User: The target is an excisionase-family DNA-binding protein from Nitrobacteraceae, and the binder is a nanobody.

Target: MSPSQAIALEAPLVASPNQAMKTLLVSRETLYKLINAGELESYTEGKSRRITVASIDAYVKRRLATEAQRRADRGAARGGAAA

Starting nanobody: QVQLQESGGGLVQAGGSLRLSCAASGFTVKLVSMGWYRQAPGKEREFVAAIQVDGITDYADSVKGRFTISRDNAKNTVYLQMNSLKPEDTAVYYCAALVVERGDLVLYWGQGTQVTVSS

Structure prediction before any mutation:
């Protein structure tokens, strides 16, 4: 078996807080900050909180896009200085 | 093909230090979020630390101030510096990477490295 294994979230429409933490690689504190700020969509079903997989996916994509833009801006500034 | 290879685990006395390494291949560590989880016997895997794509770090309360996550982009490696180790830190430590592949979120895990802290 390879030393790494992939885990996909494609089947469920929602994730538990522990599953969302693992997918996002964040602490519980950070997960709840994201939920409370509206960055992730969730609801309570009985005693359990469920976070929508769609909002997890959208959040990750927004962060990657923002970082890619930030690096392009820094690269342009650095390249200009170095050139 | 994504691979994560942990190293640096071992036996250490309480109060001691260890540095774990996670060498990555198949992706560039600066382009993804990476982190460490740990699993003690009889317990579920728990979050330890992460370094996000923008470089912001995040830590479980139990390790704040003692553990530091960092990455070395030239070596495509993420580290976990563990100081002031306690017996409660005894666990298998797993490296994890969140990779987006063609619009899908894919979480990769390493095989784990054992850390044992003796009193």
């Amino acid at each position: 078996m390879s030393p790494s294994q992939a885990i996909a979230l494609e089947a469920p429409l929602v994730a538990s807080p522990n599953q969302a933490m693992k997918t996002l690689l964040v602490s519980r504190e950070t997960l709840y900050k994201l939920i409370n700020a509206g960055e992730l969509e969730s609801y309570t079903e009985g005693k359990s909180r469920r976070i929508t997989v769609a909002s997890i996916d959208a959040y990750v994509k927004r962060r990657l896009a923002t970082e890619a833009q930030r690096r392009a801006d820094r690269g342009a500034a650095r390249g200009g200085a170095a050139a | 093909q994504v691979q994560l290879q942990e190293s640096g685990g071992g036996l250490v006395q309480a109060g001691g230090s260890l540095r774990l390494s996670c060498a990555a291949s198949g992706f560039t560590v600066k382009l993804v979020s990476m982190g460490w989880y740990r699993q003690a016997p009889g317990k579920e895997r728990e979050f330890v630390a992460a370094i996000q794509v923008d470089g912001i770090t995040d830590y479980a309360d139990s390790v704040k101030g003692r553990f530091t996550i960092s990455r070395d982009n030239a070596k495509n490696t993420v580290y976990l510096q563990m100081n002031s180790l306690k017996p409660e830190d005894t666990a298998v430590y797993y490296c994890a990477a969140l990779v987006v592949e063609r619009g899908d979120l894919v979480l990769y895990w390493g095989q784990g490295t054992q850390v044992t802290v003796s009193s």

Where do they meet?

Model: The site includes target helix residues 21 to 24, the L25–V26–S27 loop, E29 and T30 just beyond it, and a helical face running from I56 to R71. Numbering is sequential along each chain, with no antibody scheme. All structures and binding outcomes here are computed estimates, and none has been measured.

User: Is S33D in the nanobody an upgrade?

Model: Yes, a predicted upgrade. In CDR1, S33 only grazes target L25, whereas D33 forms a salt bridge with target R63. The charge pairing probably outweighs the loss of binder Q52's hydrogen bond to the target L25 backbone. This becomes the best design so far, the base for the next swap.

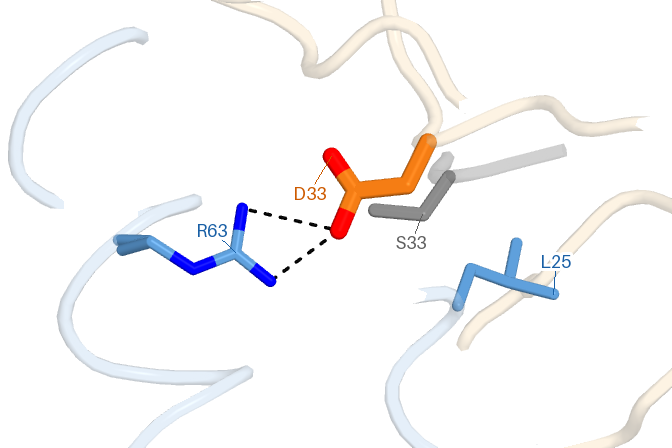
S33D beside target L25 and R63, with the old side chain gray, the new one orange and target residues blue. Each close-up shows one of several predicted models, with close polar atoms joined by dashes; some don't hold up in repeat predictions, and the text doesn't count them.

User: Would V53I with Y108D hurt how this binder sticks to the target?

Model: Yes, the pair is predicted to hurt badly. Beforehand, V53 in CDR2 rests against target L64 and E67, with a backbone hydrogen bond to target R71, while Y108 in CDR3 skims target S4. The variant cannot be placed reliably, and this round cannot divide the blame. Neither swap is kept.

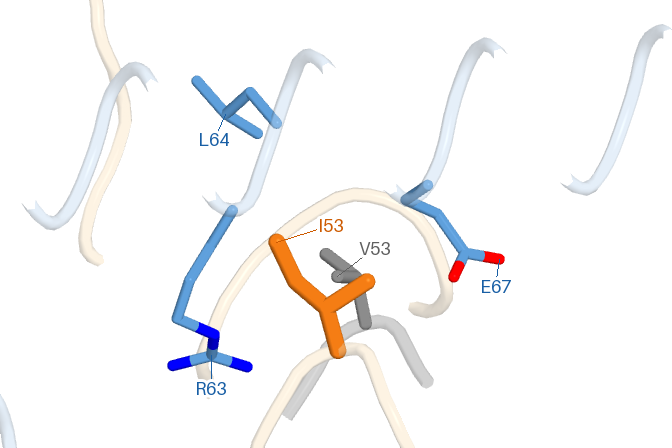
V53I with target R63, L64 and E67.

User: How does Q52F alter the way the binder recognises the target?

Model: Predicted recognition improves. Q52 in CDR2 lies against target R63, while F52 settles onto target L25 and V26. An aromatic ring plausibly suits these hydrophobic loop residues better than a polar amide does. F52 joins D33 in the best design so far.

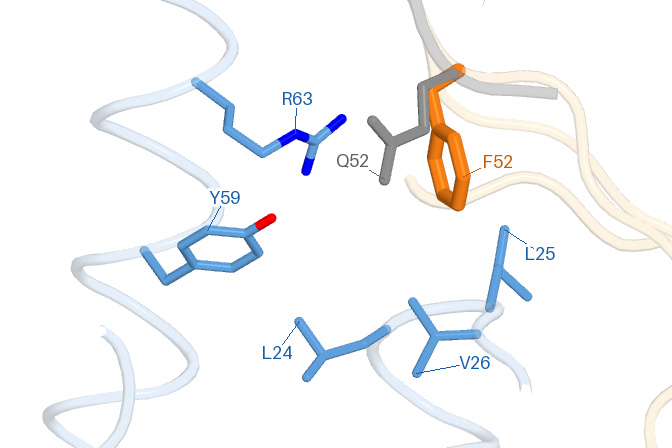
Q52F among target L24, L25, V26, Y59 and R63.

User: Is D58T with D104W an upgrade?

Model: No, a large predicted downgrade. D58 in CDR2 sits against target S27, hydrogen bonding to its backbone and to the side chains of target S27 and T30. D104 in CDR3 hardly reaches target K61. No dependable complex emerges after the swaps. Losing D58 seems the likelier cause, though this round isolates neither change.

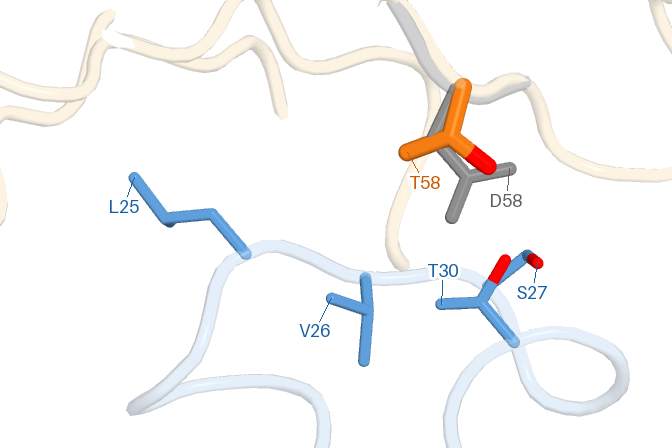
D58T laid onto the earlier design's pose, with target L25, V26, S27 and T30.

User: Would D58G alone hurt binding?

Model: Yes, it's predicted to hurt severely, leaving no trustworthy bound arrangement. Glycine has no side chain to take over the hydrogen bonds to target S27 and T30, which suggests that the aspartate anchors this part of the interface.

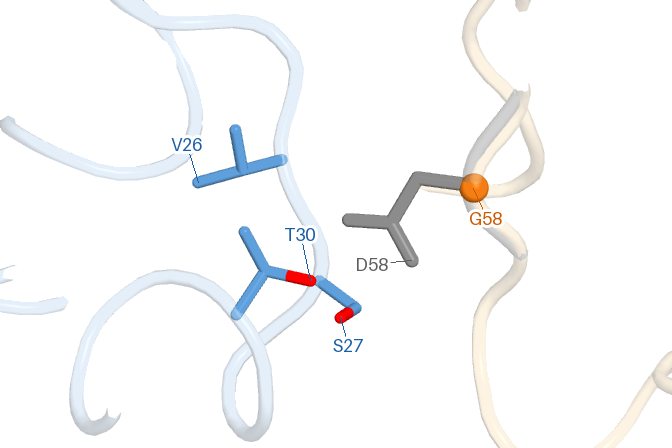
D58G overlaid on the earlier pose, near target V26, S27 and T30.

User: How does V53I by itself alter recognition?

Model: Recognition worsens in the prediction, so valine stays. I53 keeps the packing against target L64 and E67 and the backbone hydrogen bond to target R71. The contacts don't explain the decline, although the extra bulk may fit less comfortably against the helix.

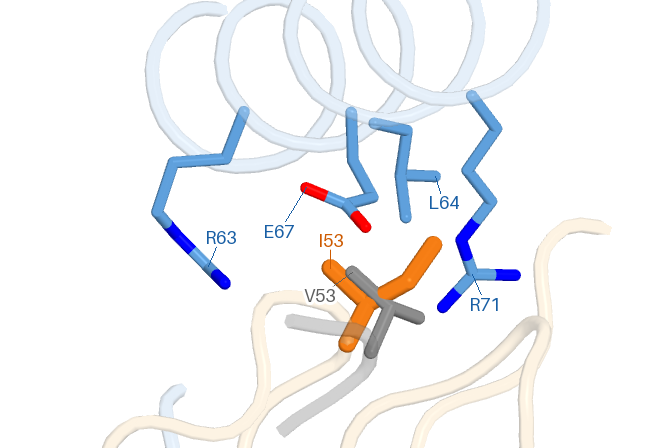
V53I beside target R63, L64, E67 and R71.

User: Is F52Y an upgrade?

Model: No, it's modelled as a downgrade. Tyrosine still touches target V26, but trades packing against target L25 for a hydrogen bond to that residue's backbone. Binder K30 also comes close to the similarly charged target R71. The new bond may not repay those costs, and F52 stays.

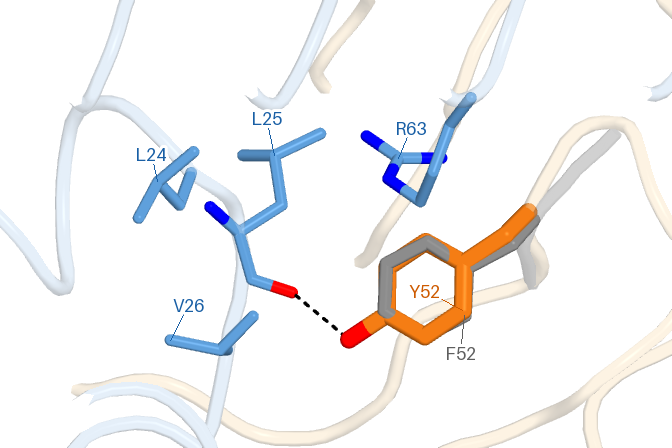
F52Y with target L24, L25, V26 and R63.

User: Would L98T hurt how the binder sticks?

Model: No, it's expected to help, actually. In CDR3, L98 leans on target V60, whereas T98 hydrogen bonds to the target T23 backbone. Elsewhere, binder K30 gains packing with target R71 and binder L105 with target I56, while binder W109 loses its contact with target K22. Giving the T23 backbone a polar partner may account for the gain. T98 enters the best design so far.

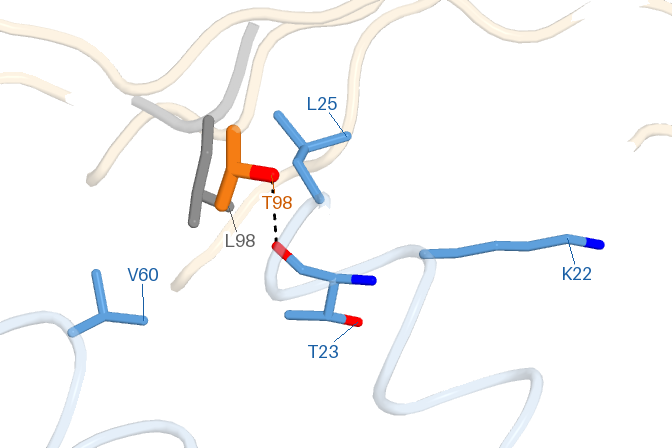
L98T near target K22, T23, L25 and V60.

User: How does F52D change recognition?

Model: Predicted recognition worsens sharply. F52 at this stage covers target L25, V26 and R63, and with aspartate the binder finds no convincing placement. Despite the nearby arginine, a small charged group is probably a poor substitute for a ring on that hydrophobic patch.

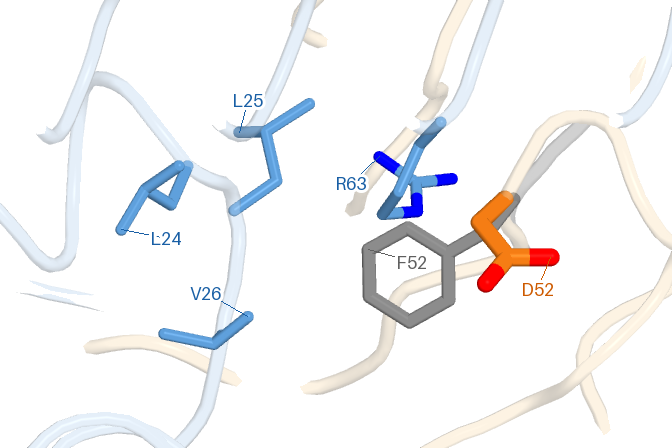
F52D laid onto the earlier pose, with target L24, L25, V26 and R63.

User: Is F52Y an upgrade now that T98 is present?

Model: No, it's a large computed downgrade. The phenylalanine's packing against target L25, V26 and R63 gives way to a complex too uncertain to interpret. The added hydroxyl seems unwelcome in either background, but the contacts don't show why it costs more here.

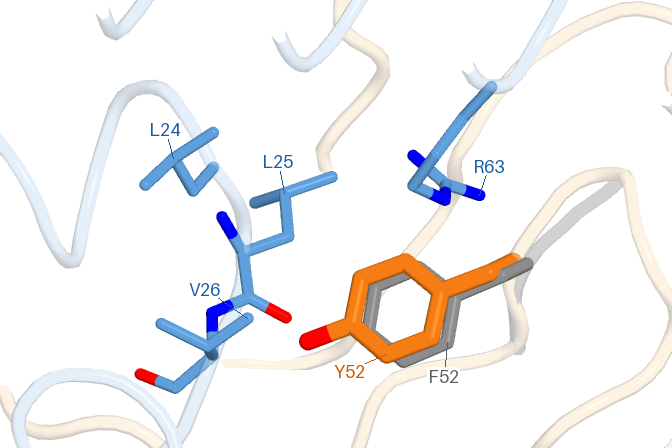
F52Y overlaid on the earlier pose, beside target L24, L25, V26 and R63.

User: Would V53L hurt the binder's hold on the target?

Model: Yes, it's predicted to hurt greatly. Valine fits against target L64 and E67, whereas the leucine variant has no reliable docked position. Since isoleucine also does worse, the space there may be too tight for a larger side chain.

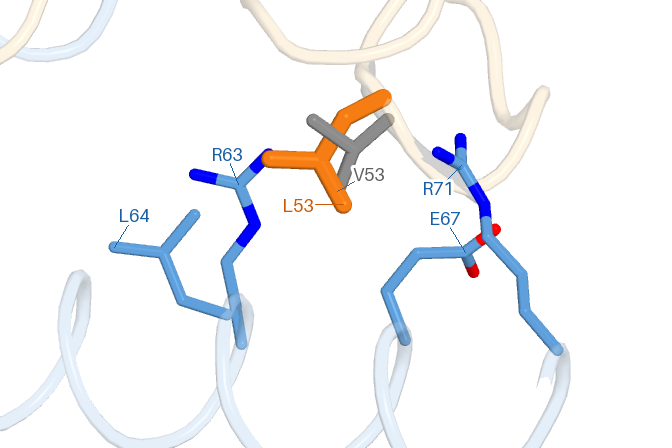
V53L with target R63, L64, E67 and R71.

User: What does D58R do to recognition?

Model: Modelled recognition becomes far worse, with no credible complex to inspect. Arginine is long and positive, so it is unlikely to reproduce the way a compact carboxylate accepts hydrogen bonds from target S27 and T30.

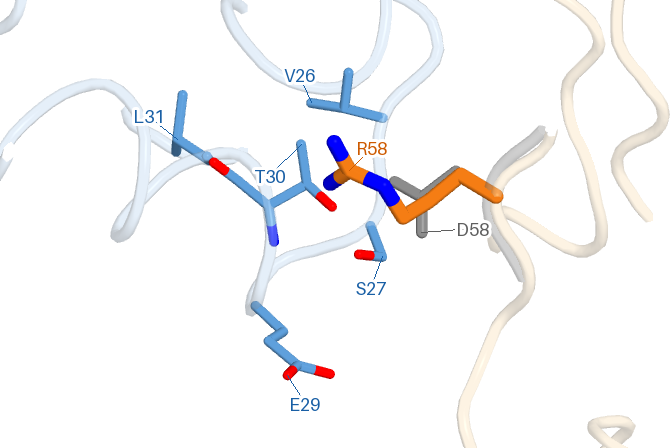
D58R laid onto the earlier pose, among target V26, S27, E29, T30 and L31.

User: Is K30W with G103Q an upgrade?

Model: No, more of a predicted sidegrade. Position 30 in CDR1 keeps its backbone hydrogen bond to target R71, though it stops packing there, and position 103 in CDR3 keeps its backbone bond to target K61. Reliance on the main chain may explain why such different side chains are tolerated. The best design so far is unchanged.

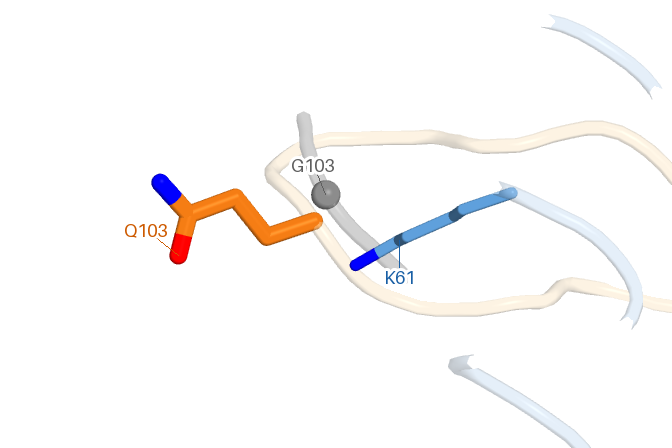
G103Q beside target K61.

User: Would K30G with V53L hurt binding?

Model: Yes, the predicted harm is large. The backbone hydrogen bonds to target R71 survive, but G30 no longer rests on that arginine, and L53 touches target E67 without target L64. Binder G103 also loses its bond to target K61, and binder L105 its contact with target I56. V53L is damaging enough alone to explain this round, so the effect of K30G is unclear.

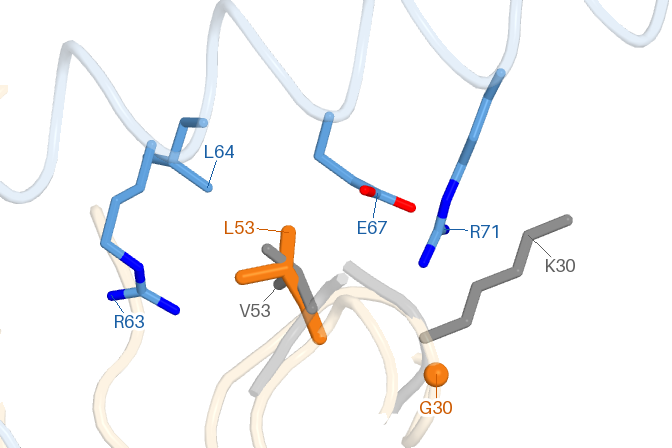
V53L and K30G with target R63, L64, E67 and R71.

User: How does D58S alter the way the binder recognises the target?

Model: Recognition is predicted to worsen drastically, and the bound position becomes uncertain. Serine can form hydrogen bonds, but it is shorter than aspartate and uncharged. Polarity alone is apparently not enough to engage target S27 and T30.

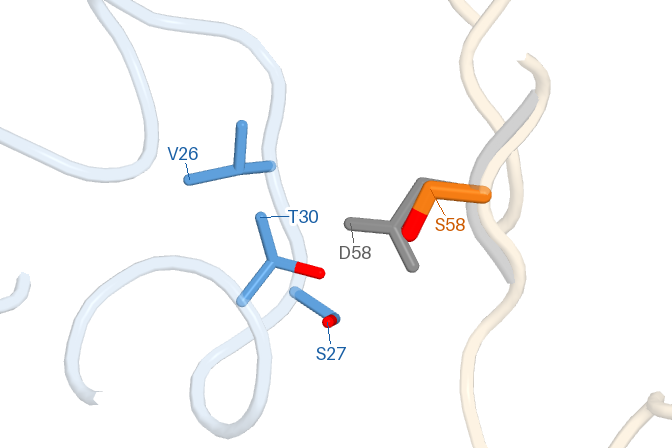
D58S overlaid on the earlier pose, with target V26, S27 and T30.

User: Is L107H an upgrade?

Model: No, a steep downgrade in the prediction. L107 in CDR3 lies against target K22, and the histidine variant yields no dependable arrangement. Its rigid, polar ring may fit poorly there, though no contacts are available to confirm that.

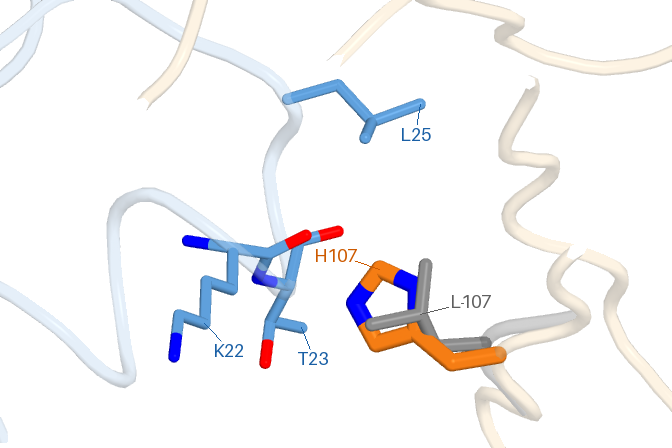
L107H laid onto the earlier pose, near target K22, T23 and L25.

User: Would T98L with L107N hurt how the binder sticks?

Model: No, the pair is predicted to help. N107 gives up leucine's contact with target K22 to sit against target T23 and hydrogen bond to its backbone, a role T98 held before. The restored L98 packs against target T23 and V60. Binder W109 regains target K22, while binder K30 loses its packing with target R71.

This variant differs from the round three design only by L107N and outranks it, so asparagine earns credit in that background. It probably lets the binder have both the backbone bond and the leucine packing. Both swaps enter the best design so far.

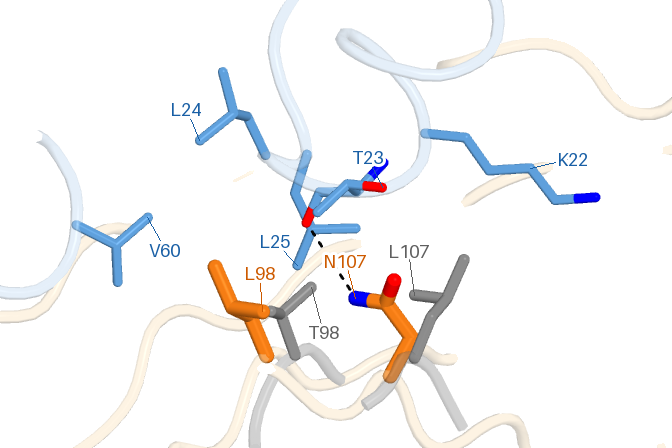
T98L and L107N among target K22, T23, L24, L25 and V60.

User: How does L105V alter recognition?

Model: Predicted recognition worsens. L105 in CDR3 spans target I56, D57 and V60, and the shorter valine misses I56. Binder L98 shifts from target T23 to target L24 and L25, and binder Y37 also picks up target L25. These additions apparently fail to make up for the lost reach, so leucine stays.

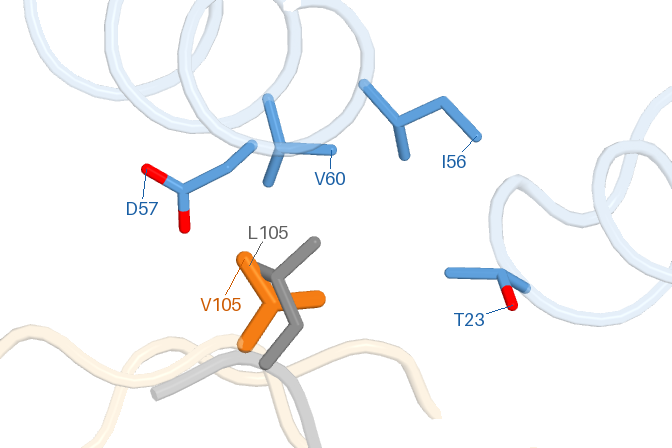
L105V with target T23, I56, D57 and V60.

User: Which design ranks highest overall?

Model: The round seventeen design, which differs from the start by S33D, Q52F and L107N. It is predicted to bind far better than the starting nanobody, and its interface is modelled with confidence.

Its sequence: QVQLQESGGGLVQAGGSLRLSCAASGFTVKLVDMGWYRQAPGKEREFVAAIFVDGITDYADSVKGRFTISRDNAKNTVYLQMNSLKPEDTAVYYCAALVVERGDLVNYWGQGTQVTVSS

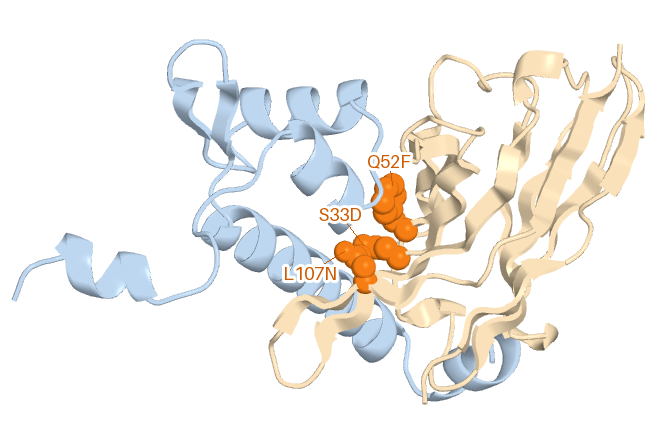
The whole final complex, with the target pale blue, the binder pale orange and side chains that differ from the start as orange spheres.

User: What does this target want from a binder?

Model: The predictions favor hydrophobic packing flanked by well-placed polar groups. On the binder, that means phenylalanine at 52 over target L25 and V26, a compact valine at 53 against target L64 and E67, and leucines at 98 and 105 around target V60. The favored polar partners are aspartate at 58 for target S27 and T30, aspartate at 33 for target R63, and asparagine at 107 for the target T23 backbone. Binder Y37, F47, A50 and W109 also line the interface, although no round varies them.

The predictions argue against replacing binder D58, enlarging V53, shortening L105, or putting tyrosine or aspartate at 52 or histidine at 107. Larger side chains at binder positions 30 and 103, which bond through the backbone, bring no predicted gain when tried together.